Nanobody mutants against a thermonuclease family protein from Akkermansia

The target is a thermonuclease family protein from Akkermansia, possibly one domain of it: MAFAESIRGVVINVIDGDTVILLEKTPEQMRTHRIRLEGIDAPERGQDGYEGAKKYLEKLIWGETVTVRYTENDRYGRILGEIWHGKMFVNEEMVKEGWAWIYKNFWNLYT

The binder is a nanobody, numbered sequentially along the chain shown, and its starting sequence is: DVQLQASGGGSVQAGGSLRLSCVASQNISNVYFMGWYRQVPGSQRERVALIDEDYTYYAGSVEGRFTISRDNAKNSIYLQMNNLKPEDSAVYYCRALSFGDYWGQGTQVTVSS

Co-folded model of the target and the binder:
Amino acid sequence: MAFAESIRGVVINVIDGDTVILLEKTPEQMRTHRIRLEGIDAPERGQDGYEGAKKYLEKLIWGETVTVRYTENDRYGRILGEIWHGKMFVNEEMVKEGWAWIYKNFWNLYT
Amino acid sequence: DVQLQASGGGSVQAGGSLRLSCVASQNISNVYFMGWYRQVPGSQRERVALIDEDYTYYAGSVEGRFTISRDNAKNSIYLQMNNLKPEDSAVYYCRALSFGDYWGQGTQVTVSS
């Protein structure tokens, strides 16, 4: 499956275990993007594991430069994408460490 | 433009303490985050500690020994480094990320065994 778009930026905020804010810097300007980690679901605010998932994702990427690969935005304007920190596939790491679950229709991408 | 001035580095024996300071030339109350990174020659710069309005982050190797703090009135952040180890030896850089990505000049920390 081919991704059409890629952006590179610094993770400036981790909202929860599957949502971050990315600051993209180009020679012309800086832009913020809401990134939803595609294919996974993390605990929501008020659920068991919310703080743990959030803190783990912060440990992985807060203040780090990452690459986001994506093909679409959701209806709220968030980029639905894969986050890569070097060779680390962050979406997969969240699942492997037990902080997020794979959506059923993404099973083949992670297995 | 924001200018960042880091200070407080030096040489200490293992088990010792140092306090790093970073003073910004402008108000820091509205930055996305500030923090400390470190680099040894031949390696990439790594996160040590980050702070924003609500949260802090510490690298696993320093957690429990280092404390980041912020004083908005003095436009400064600090890194209290306790129980220093030889592997903490590096150039320490402060960073402020806002509309721009600003880095201090660095301050050398050397810990001898």

All structures here, and all effects on binding, come from a structure prediction model and not from a laboratory test.

Verdict on L50F + S98L?

Result: Strongly detrimental, by prediction. In the best design so far, which is still the start, the binder's Leu50 in CDR2 lies against the target's Trp62, while Ser98 in CDR3 only grazes Leu23 and Met30. The mutant gives no reliable placement on the target, so neither new side chain can be assigned a contact. Phe is bulkier than Leu, which may suit the space beside Trp62 poorly, but the two mutations were made together and the blame cannot be divided. The start is kept.

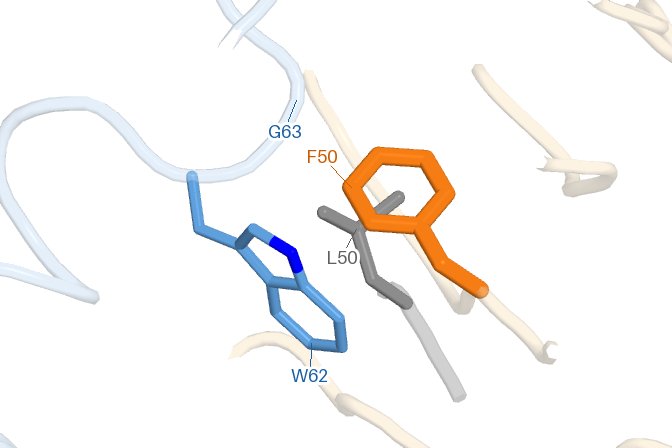
L50F beside target residues Trp62 and Gly63, with the old side chain in gray, the new one in orange and the target in blue. In every panel, a dashed line is a polar contact in that particular model; the description keeps to bonds found in a majority of the models.

What consequence does D52Y + R95H have for the binding of the binder to the target?

Result: Binding is predicted to become much weaker. The binder's Asp52 in CDR2 rests against the target's Trp62, and Arg95 in CDR3 uses its side chain to hydrogen-bond the backbone of Gly63. With both replaced, the predicted complex is no longer dependable. His is shorter than Arg and less surely charged, so losing the Gly63 bond is a plausible cause, though D52Y could matter as much. The start remains the best design so far.

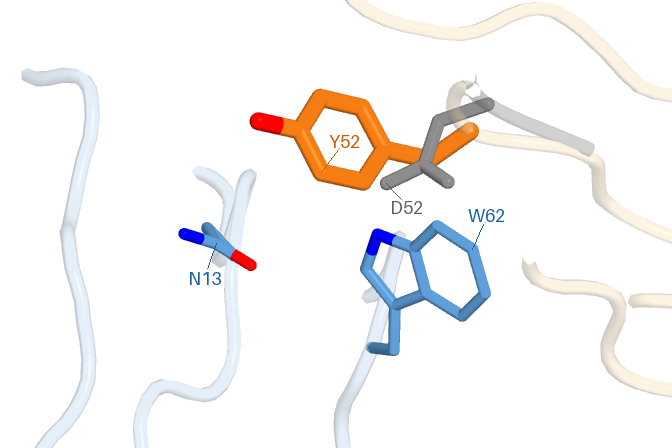
D52Y, laid onto the earlier design's pose, with target residues Asn13 and Trp62.

Does F33M + Y55T + L97S make this binder a better binder?

Result: No, a far worse one, according to the prediction. Phe33 in CDR1 sits against the target's Val10, Ile12 and Gly63; Leu97 in CDR3 covers Val10, Ile12 and Leu23; Tyr55 in CDR2 touches Lys54 and Trp62. The mutant has no trustworthy binding mode. Ser is small and polar where Leu met a greasy patch, and Met lacks the aromatic ring of Phe, so lost hydrophobic contact is a likely reason. Nothing here separates the three mutations, and none is carried forward.

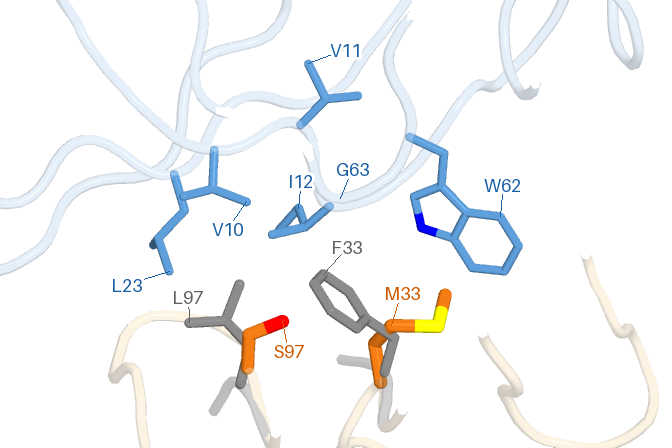
F33M and L97S, laid onto the earlier design's pose, with target residues Val10, Val11, Ile12, Leu23, Trp62 and Gly63.

Would you please tell me where the F33L + Y55G + R95N variant stands relative to the best design so far in terms of binding the target?

Result: Far behind it, as predicted. The same Phe33 and Tyr55 contacts are at stake, along with the side-chain hydrogen bond from the binder's Arg95 to the backbone of the target's Gly63. Again the model cannot settle on a placement. Leu is hydrophobic but not aromatic, and Asn is shorter than Arg and uncharged, so either change may remove something useful. Which of the three does the damage stays open, and the start is still the design to beat.

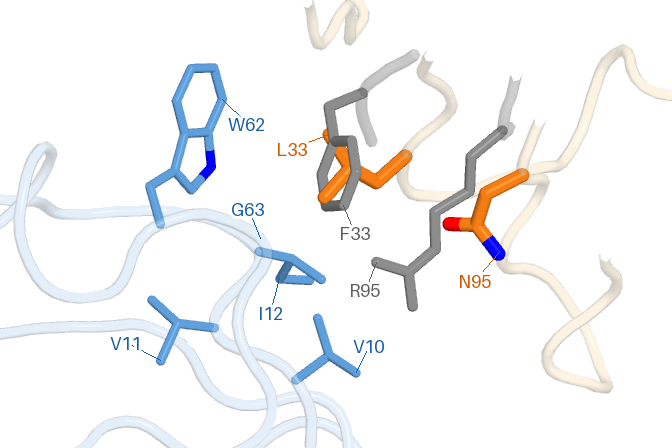
F33L and R95N near target residues Val10, Val11, Ile12, Trp62 and Gly63.

Verdict on Y55S?

Result: Beneficial, in the prediction. This mutation stands alone, so the gain belongs to it. Tyr55 in CDR2 touched the target's Lys54 and Trp62; Ser55 keeps Trp62 and gives up Lys54. Meanwhile the binder's Phe33, unchanged, now reaches Trp62 as well. A smaller side chain at 55 may leave room for that aromatic contact. Y55S is carried forward, and the mutant becomes the best design so far.

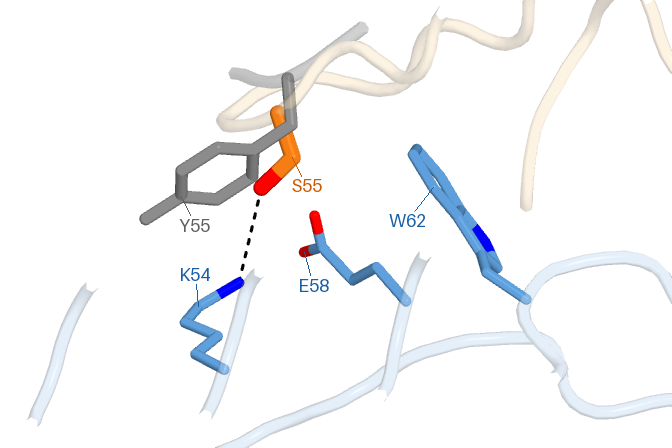
Y55S with target residues Lys54, Glu58 and Trp62.

What consequence does L50R + S55A + Y57W have for the binding of the binder to the target?

Result: Binding is predicted to become much weaker. All three positions are in CDR2 and all meet the target's Trp62; Tyr57 also lies along Lys59. The mutant yields no dependable pose. L50R puts a positive charge where a hydrophobic side chain met Trp62, close to a lysine-bearing stretch of the target, and that is a reasonable suspect. S55A and Y57W came with it, so the case is not proven. The Y55S design stays in place.

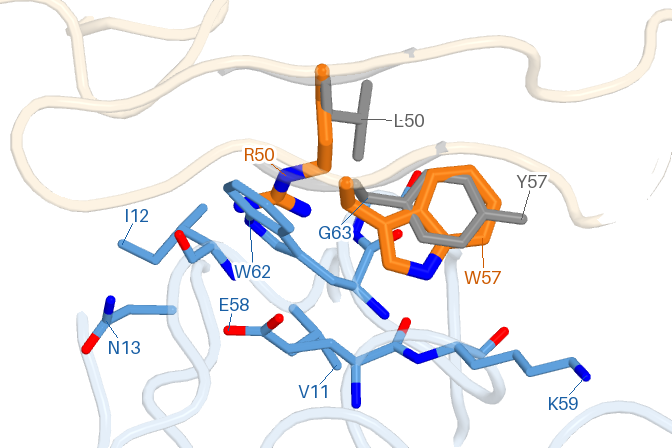
Y57W and L50R, laid onto the earlier design's pose, with target residues Val11, Ile12, Asn13, Glu58, Lys59, Trp62 and Gly63.

Does T56D make this binder a better binder?

Result: No, it's predicted to be no different. Thr56 in CDR2 hydrogen-bonds the target's Lys55 through its own backbone, and Asp56 keeps that bond. The acidic side chain adds a salt bridge to Lys55, and the neighboring Ser55 gains a hydrogen bond to the target's Glu58. These extra contacts look favorable, yet they bring no predicted gain; the contacts alone don't say why. The mutation is not carried forward.

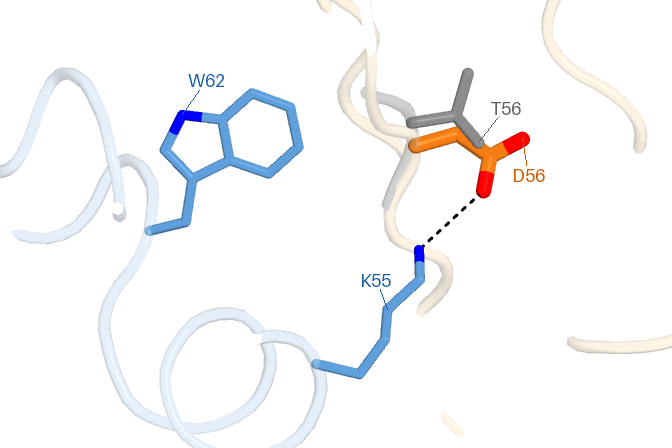
T56D with target residues Lys55 and Trp62.

Would you please tell me where the Y32S + Y57W + R95V variant stands relative to the best design so far in terms of binding the target?

Result: Behind it, by prediction. Tyr32 in CDR1 covered the target's Ile12 and Leu23; Ser32 merely brushes Ile12 and Asn13. Val95 finds no lasting partner, so Arg95's bond to the Gly63 backbone is gone. Trp57 does well on paper, keeping Lys59 and Trp62 and adding Glu58, and the binder's Arg47 gains contact with Gly63. However, Phe33 loses Val10 and Leu97 loses Leu23. The likeliest reading is that lost aromatic and polar contacts outweigh the gains, with no single mutation to blame. The best design so far is unchanged.

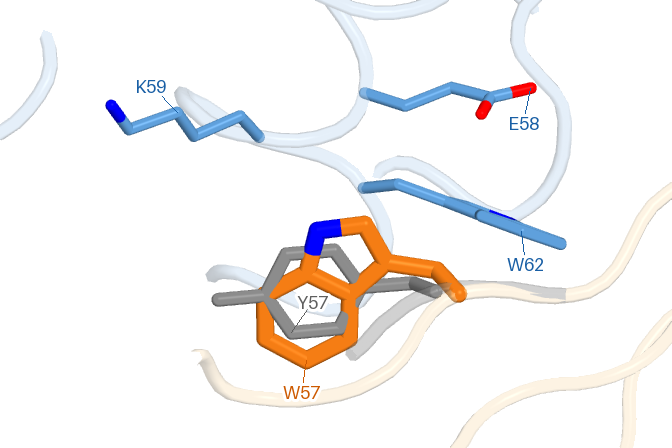
Y57W with target residues Glu58, Lys59 and Trp62.

Verdict on F33I + D52L?

Result: Strongly detrimental, as modelled. Phe33 now spans the target's Val10, Ile12, Trp62 and Gly63, and Asp52 sits against Trp62. With Ile and Leu in their places, the predicted complex falls apart into uncertainty. Ile is hydrophobic but has no ring, so an aromatic group may be what position 33 needs; D52L, which removes a charge, could contribute too. Both mutations are dropped.

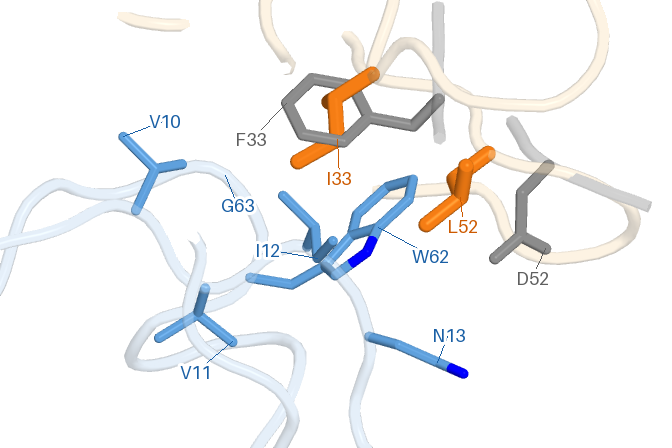
F33I and D52L near target residues Val10, Val11, Ile12, Asn13, Trp62 and Gly63.

What consequence does S55H + L97M have for the binding of the binder to the target?

Result: None to speak of; predicted binding is about unchanged. His55 still meets the target's Trp62 and adds both contact and a hydrogen bond with Glu58. Met97 covers the same Val10, Ile12 and Leu23 as Leu97 did, which fits one flexible hydrophobic side chain replacing another. Since the pair was tested together, a small gain from one could hide a small loss from the other. Ser55 and Leu97 are retained.

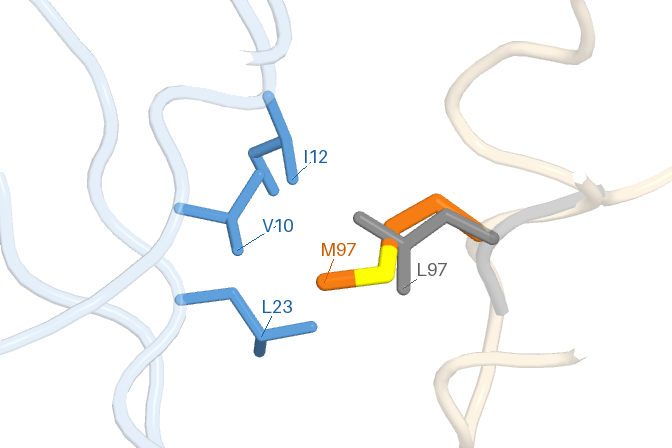
L97M with target residues Val10, Ile12 and Leu23.

Does Y32W + F33W make this binder a better binder?

Result: No, a far worse one in the prediction. Tyr32 faces the target's Ile12 and Leu23, and Phe33 faces Val10, Ile12, Trp62 and Gly63. Trp is aromatic too, but larger, and two of them side by side in CDR1 leave the model without a credible pose. Excess bulk is the simplest inference, though either Trp alone might behave differently. The Y55S design still leads.

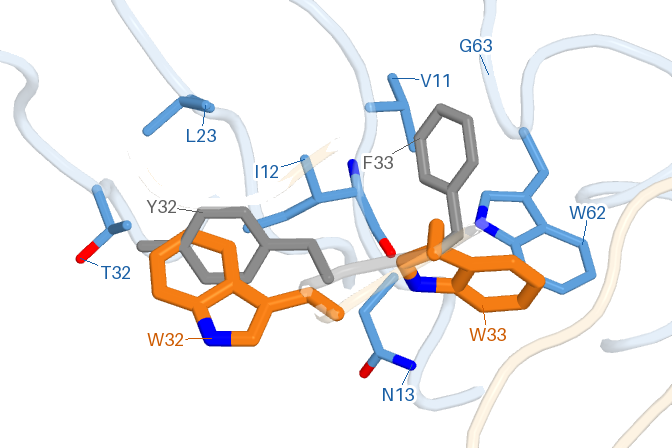
F33W and Y32W, laid onto the earlier design's pose, with target residues Val11, Ile12, Asn13, Leu23, Thr32, Trp62 and Gly63.

Would you please tell me where the T56D + F99N variant stands relative to the best design so far in terms of binding the target?

Result: Ahead of it, by prediction. Asp56 keeps the backbone hydrogen bond to the target's Lys55, and Asn99 in CDR3, like Phe99 before it, has only slight contact with Met30. Those contacts don't explain the improvement. T56D alone was about level on this same background, so F99N, or the pairing, seems to matter. Both mutations are carried forward alongside Y55S.

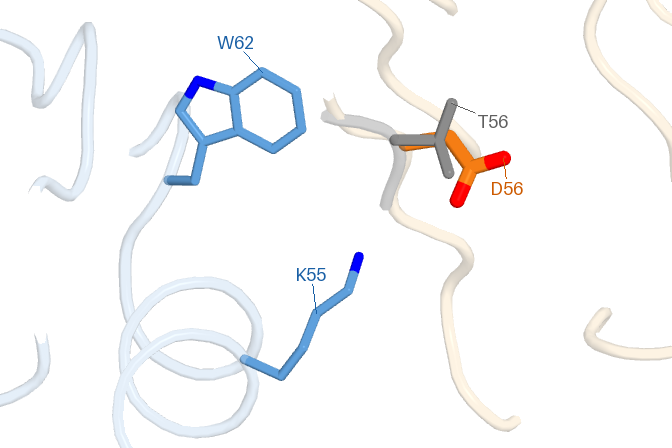
T56D, here made together with F99N, with target residues Lys55 and Trp62.

Verdict on L50I + S55G?

Result: Detrimental, the model predicts. Ile50 still lies against the target's Trp62, much as Leu50 did. Gly55 has no side chain to offer, so Ser55's hydrogen bond to Glu58 disappears and its contact with Trp62 thins to almost nothing. The binder's Phe33 also lets go of Trp62. The losses point toward S55G, but L50I was not tested separately. The best design so far keeps Leu50 and Ser55.

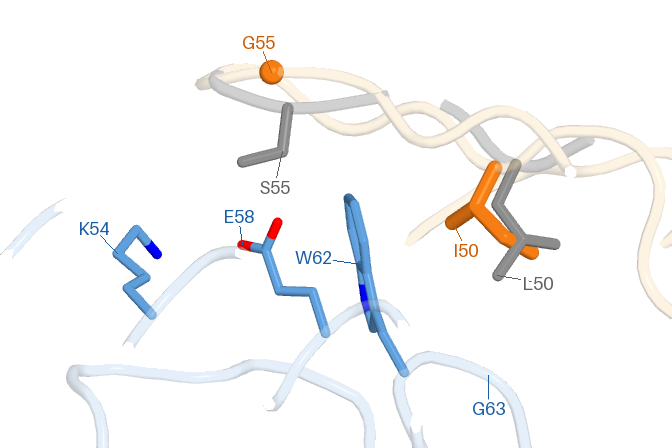
S55G and L50I with target residues Lys54, Glu58, Trp62 and Gly63.

What consequence does L97K have for the binding of the binder to the target?

Result: Binding is predicted to become much weaker. Leu97 in CDR3 covers the target's Val10, Ile12 and Leu23, all hydrophobic. Lys brings a positive charge to that patch, and the mutant has no reliable pose. On this background, the charge is a sensible explanation, and no other mutation shares the blame. Leu97 stays.

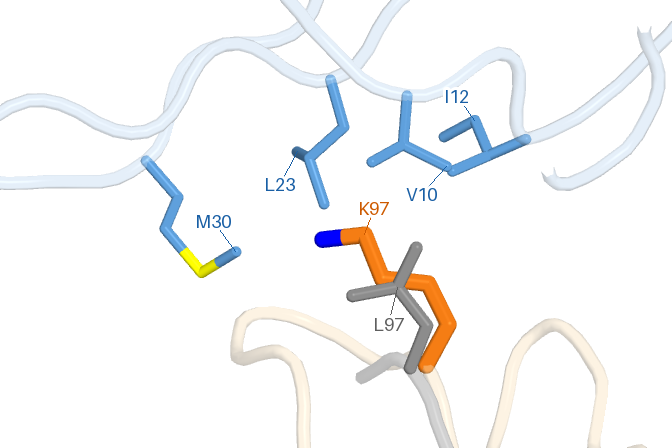
L97K, laid onto the earlier design's pose, with target residues Val10, Ile12, Leu23 and Met30.

Does V31F + D52N + L97K make this binder a better binder?

Result: Yes, it's predicted to. Lys97 now keeps only the target's Val10, and Phe31 in CDR1, like Val31, has no lasting contact. Asn52 holds on to Trp62 and gains a hydrogen bond to the target's Asn13, while Asn99 settles against Met30. There are costs: Phe33 loses Val10, and Tyr37 loses its bond to the Gly63 backbone. L97K failed alone, so V31F, D52N or both must offset it in the prediction; Asn52's new bond is one possible reason. All three mutations are carried forward.

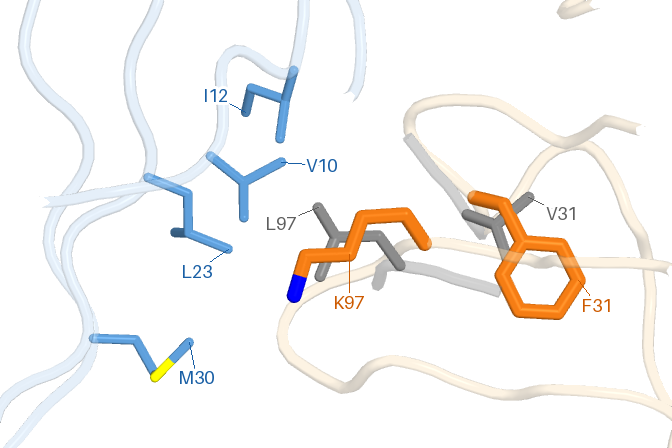
L97K and V31F with target residues Val10, Ile12, Leu23 and Met30.

Would you please tell me where the S55Y + D56T + Y57F variant stands relative to the best design so far in terms of binding the target?

Result: Far behind it, as computed. Tyr55 regains the target's Lys54 as a packing partner and keeps Trp62, but Ser55's hydrogen bonds to Lys54 and Glu58 vanish. Thr56 loses both the backbone hydrogen bond and the salt bridge to Lys55. Phe57 holds Lys59 and Trp62 without Tyr's hydroxyl, and Asn52 loses Asn13. The broad loss of polar contacts is the probable cause, shared among three mutations. None is kept.

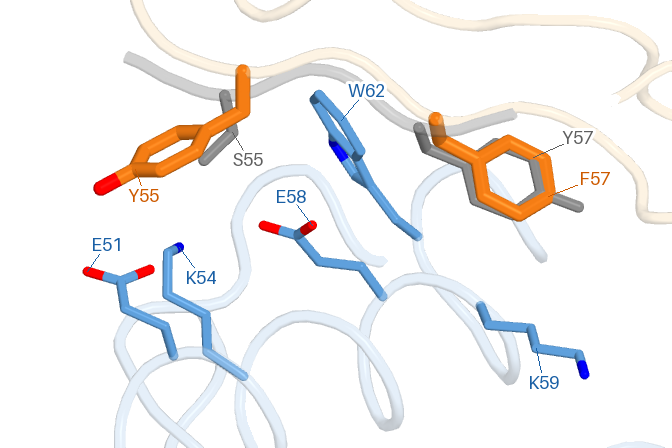
S55Y and Y57F with target residues Glu51, Lys54, Glu58, Lys59 and Trp62.

Verdict on D56H?

Result: Neutral, by prediction. His56 keeps the backbone hydrogen bond to the target's Lys55 but, lacking Asp's negative charge, forms no salt bridge. Ser55 trades its hydrogen bond with Lys54 for one with Lys55, which may partly compensate. As with the earlier T56D test, the salt bridge makes little visible difference by itself. Asp56 stays in the best design so far.

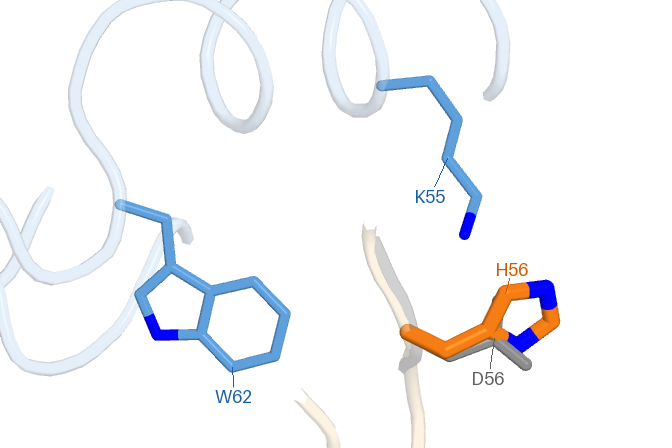
D56H with target residues Lys55 and Trp62.

What consequence does Y32W + R95M + S98P have for the binding of the binder to the target?

Result: Binding is predicted to become much weaker. Tyr32 meets the target's Ile12, Arg95 bonds to the Gly63 backbone, and Ser98 has a light touch on Leu23. The mutant's pose is not credible. Met cannot replace Arg's polar, charged group, and Pro may stiffen the CDR3 loop, so several causes are possible and none is isolated. All three original residues remain.

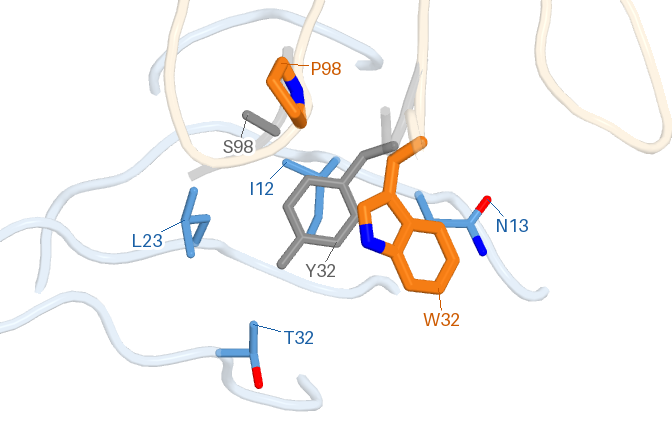
Y32W and S98P, laid onto the earlier design's pose, with target residues Ile12, Asn13, Leu23 and Thr32.

Does L50P make this binder a better binder?

Result: No, a far worse one, the prediction says. Leu50 rests on the target's Trp62, and this single mutation is enough to leave the model with no dependable complex. Pro is hydrophobic too, so greasiness alone is not sufficient; its rigid ring probably disturbs the local backbone. The mutation is rejected.

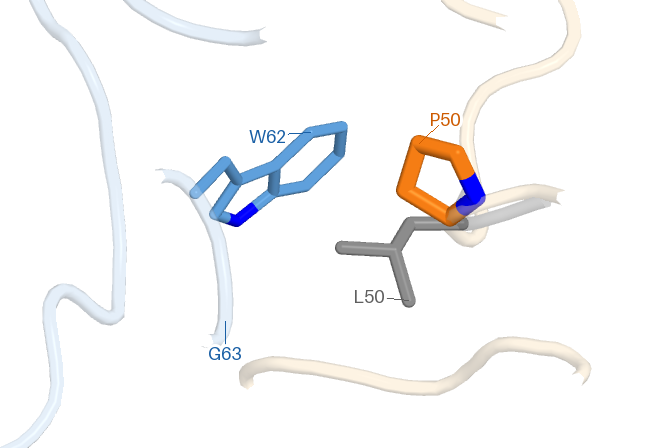
L50P, laid onto the earlier design's pose, with target residues Trp62 and Gly63.

The overall best is therefore the mutant that joined V31F + D52N + L97K to Y55S + T56D + F99N, and it is predicted to bind far better than the start: DVQLQASGGGSVQAGGSLRLSCVASQNISNFYFMGWYRQVPGSQRERVALINEDSDYYAGSVEGRFTISRDNAKNSIYLQMNNLKPEDSAVYYCRAKSNGDYWGQGTQVTVSS

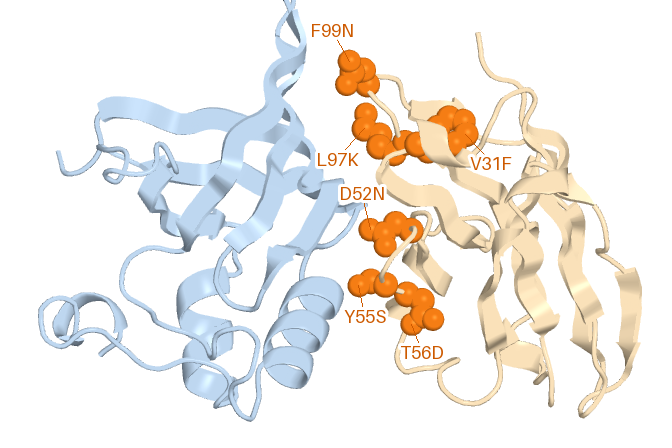
The whole final complex, with the target in pale blue, the binder in pale orange, and the side chains that differ from the start as orange spheres.

What does this target want from a binder? The predictions favor a CDR2 that fits closely around the target's Trp62. Leu50 is the safest choice there: Pro alone ruins the prediction, and Phe, Arg and Ile all appear only in losing mutants. Position 55 favors a small polar residue. Ser beats Tyr in a direct test and can bond to Lys54 and Glu58; His is tolerated alongside L97M, while Gly, Ala and Thr appear only in failures. Position 56 should keep its backbone bond to Lys55, but Thr or His in place of Asp costs little when changed alone. Asn52 is promising for its bond to Asn13, though it was never tested alone. Tyr57 is best left as it is, since Trp and Phe brought no gain in combination.

In CDR1, the predictions favor aromatic Phe33 against Ile12, Trp62 and Gly63, and Tyr32 against Ile12. Every replacement tried at either position lost, always with company. In CDR3, Arg95 deserves protection for its bond to the Gly63 backbone; His, Asn, Val and Met all sat in losing mutants. Position 97 depends on its surroundings: Leu or Met suits the hydrophobic patch, and Lys fails alone but is accepted with V31F + D52N. Asn99 looks useful, for reasons the contacts only partly show.

Above all, avoid oversized or rigid side chains beside Trp62, avoid stripping the polar contacts to Lys54, Lys55, Glu58 and Gly63 all at once, and don't judge a mutation apart from its background.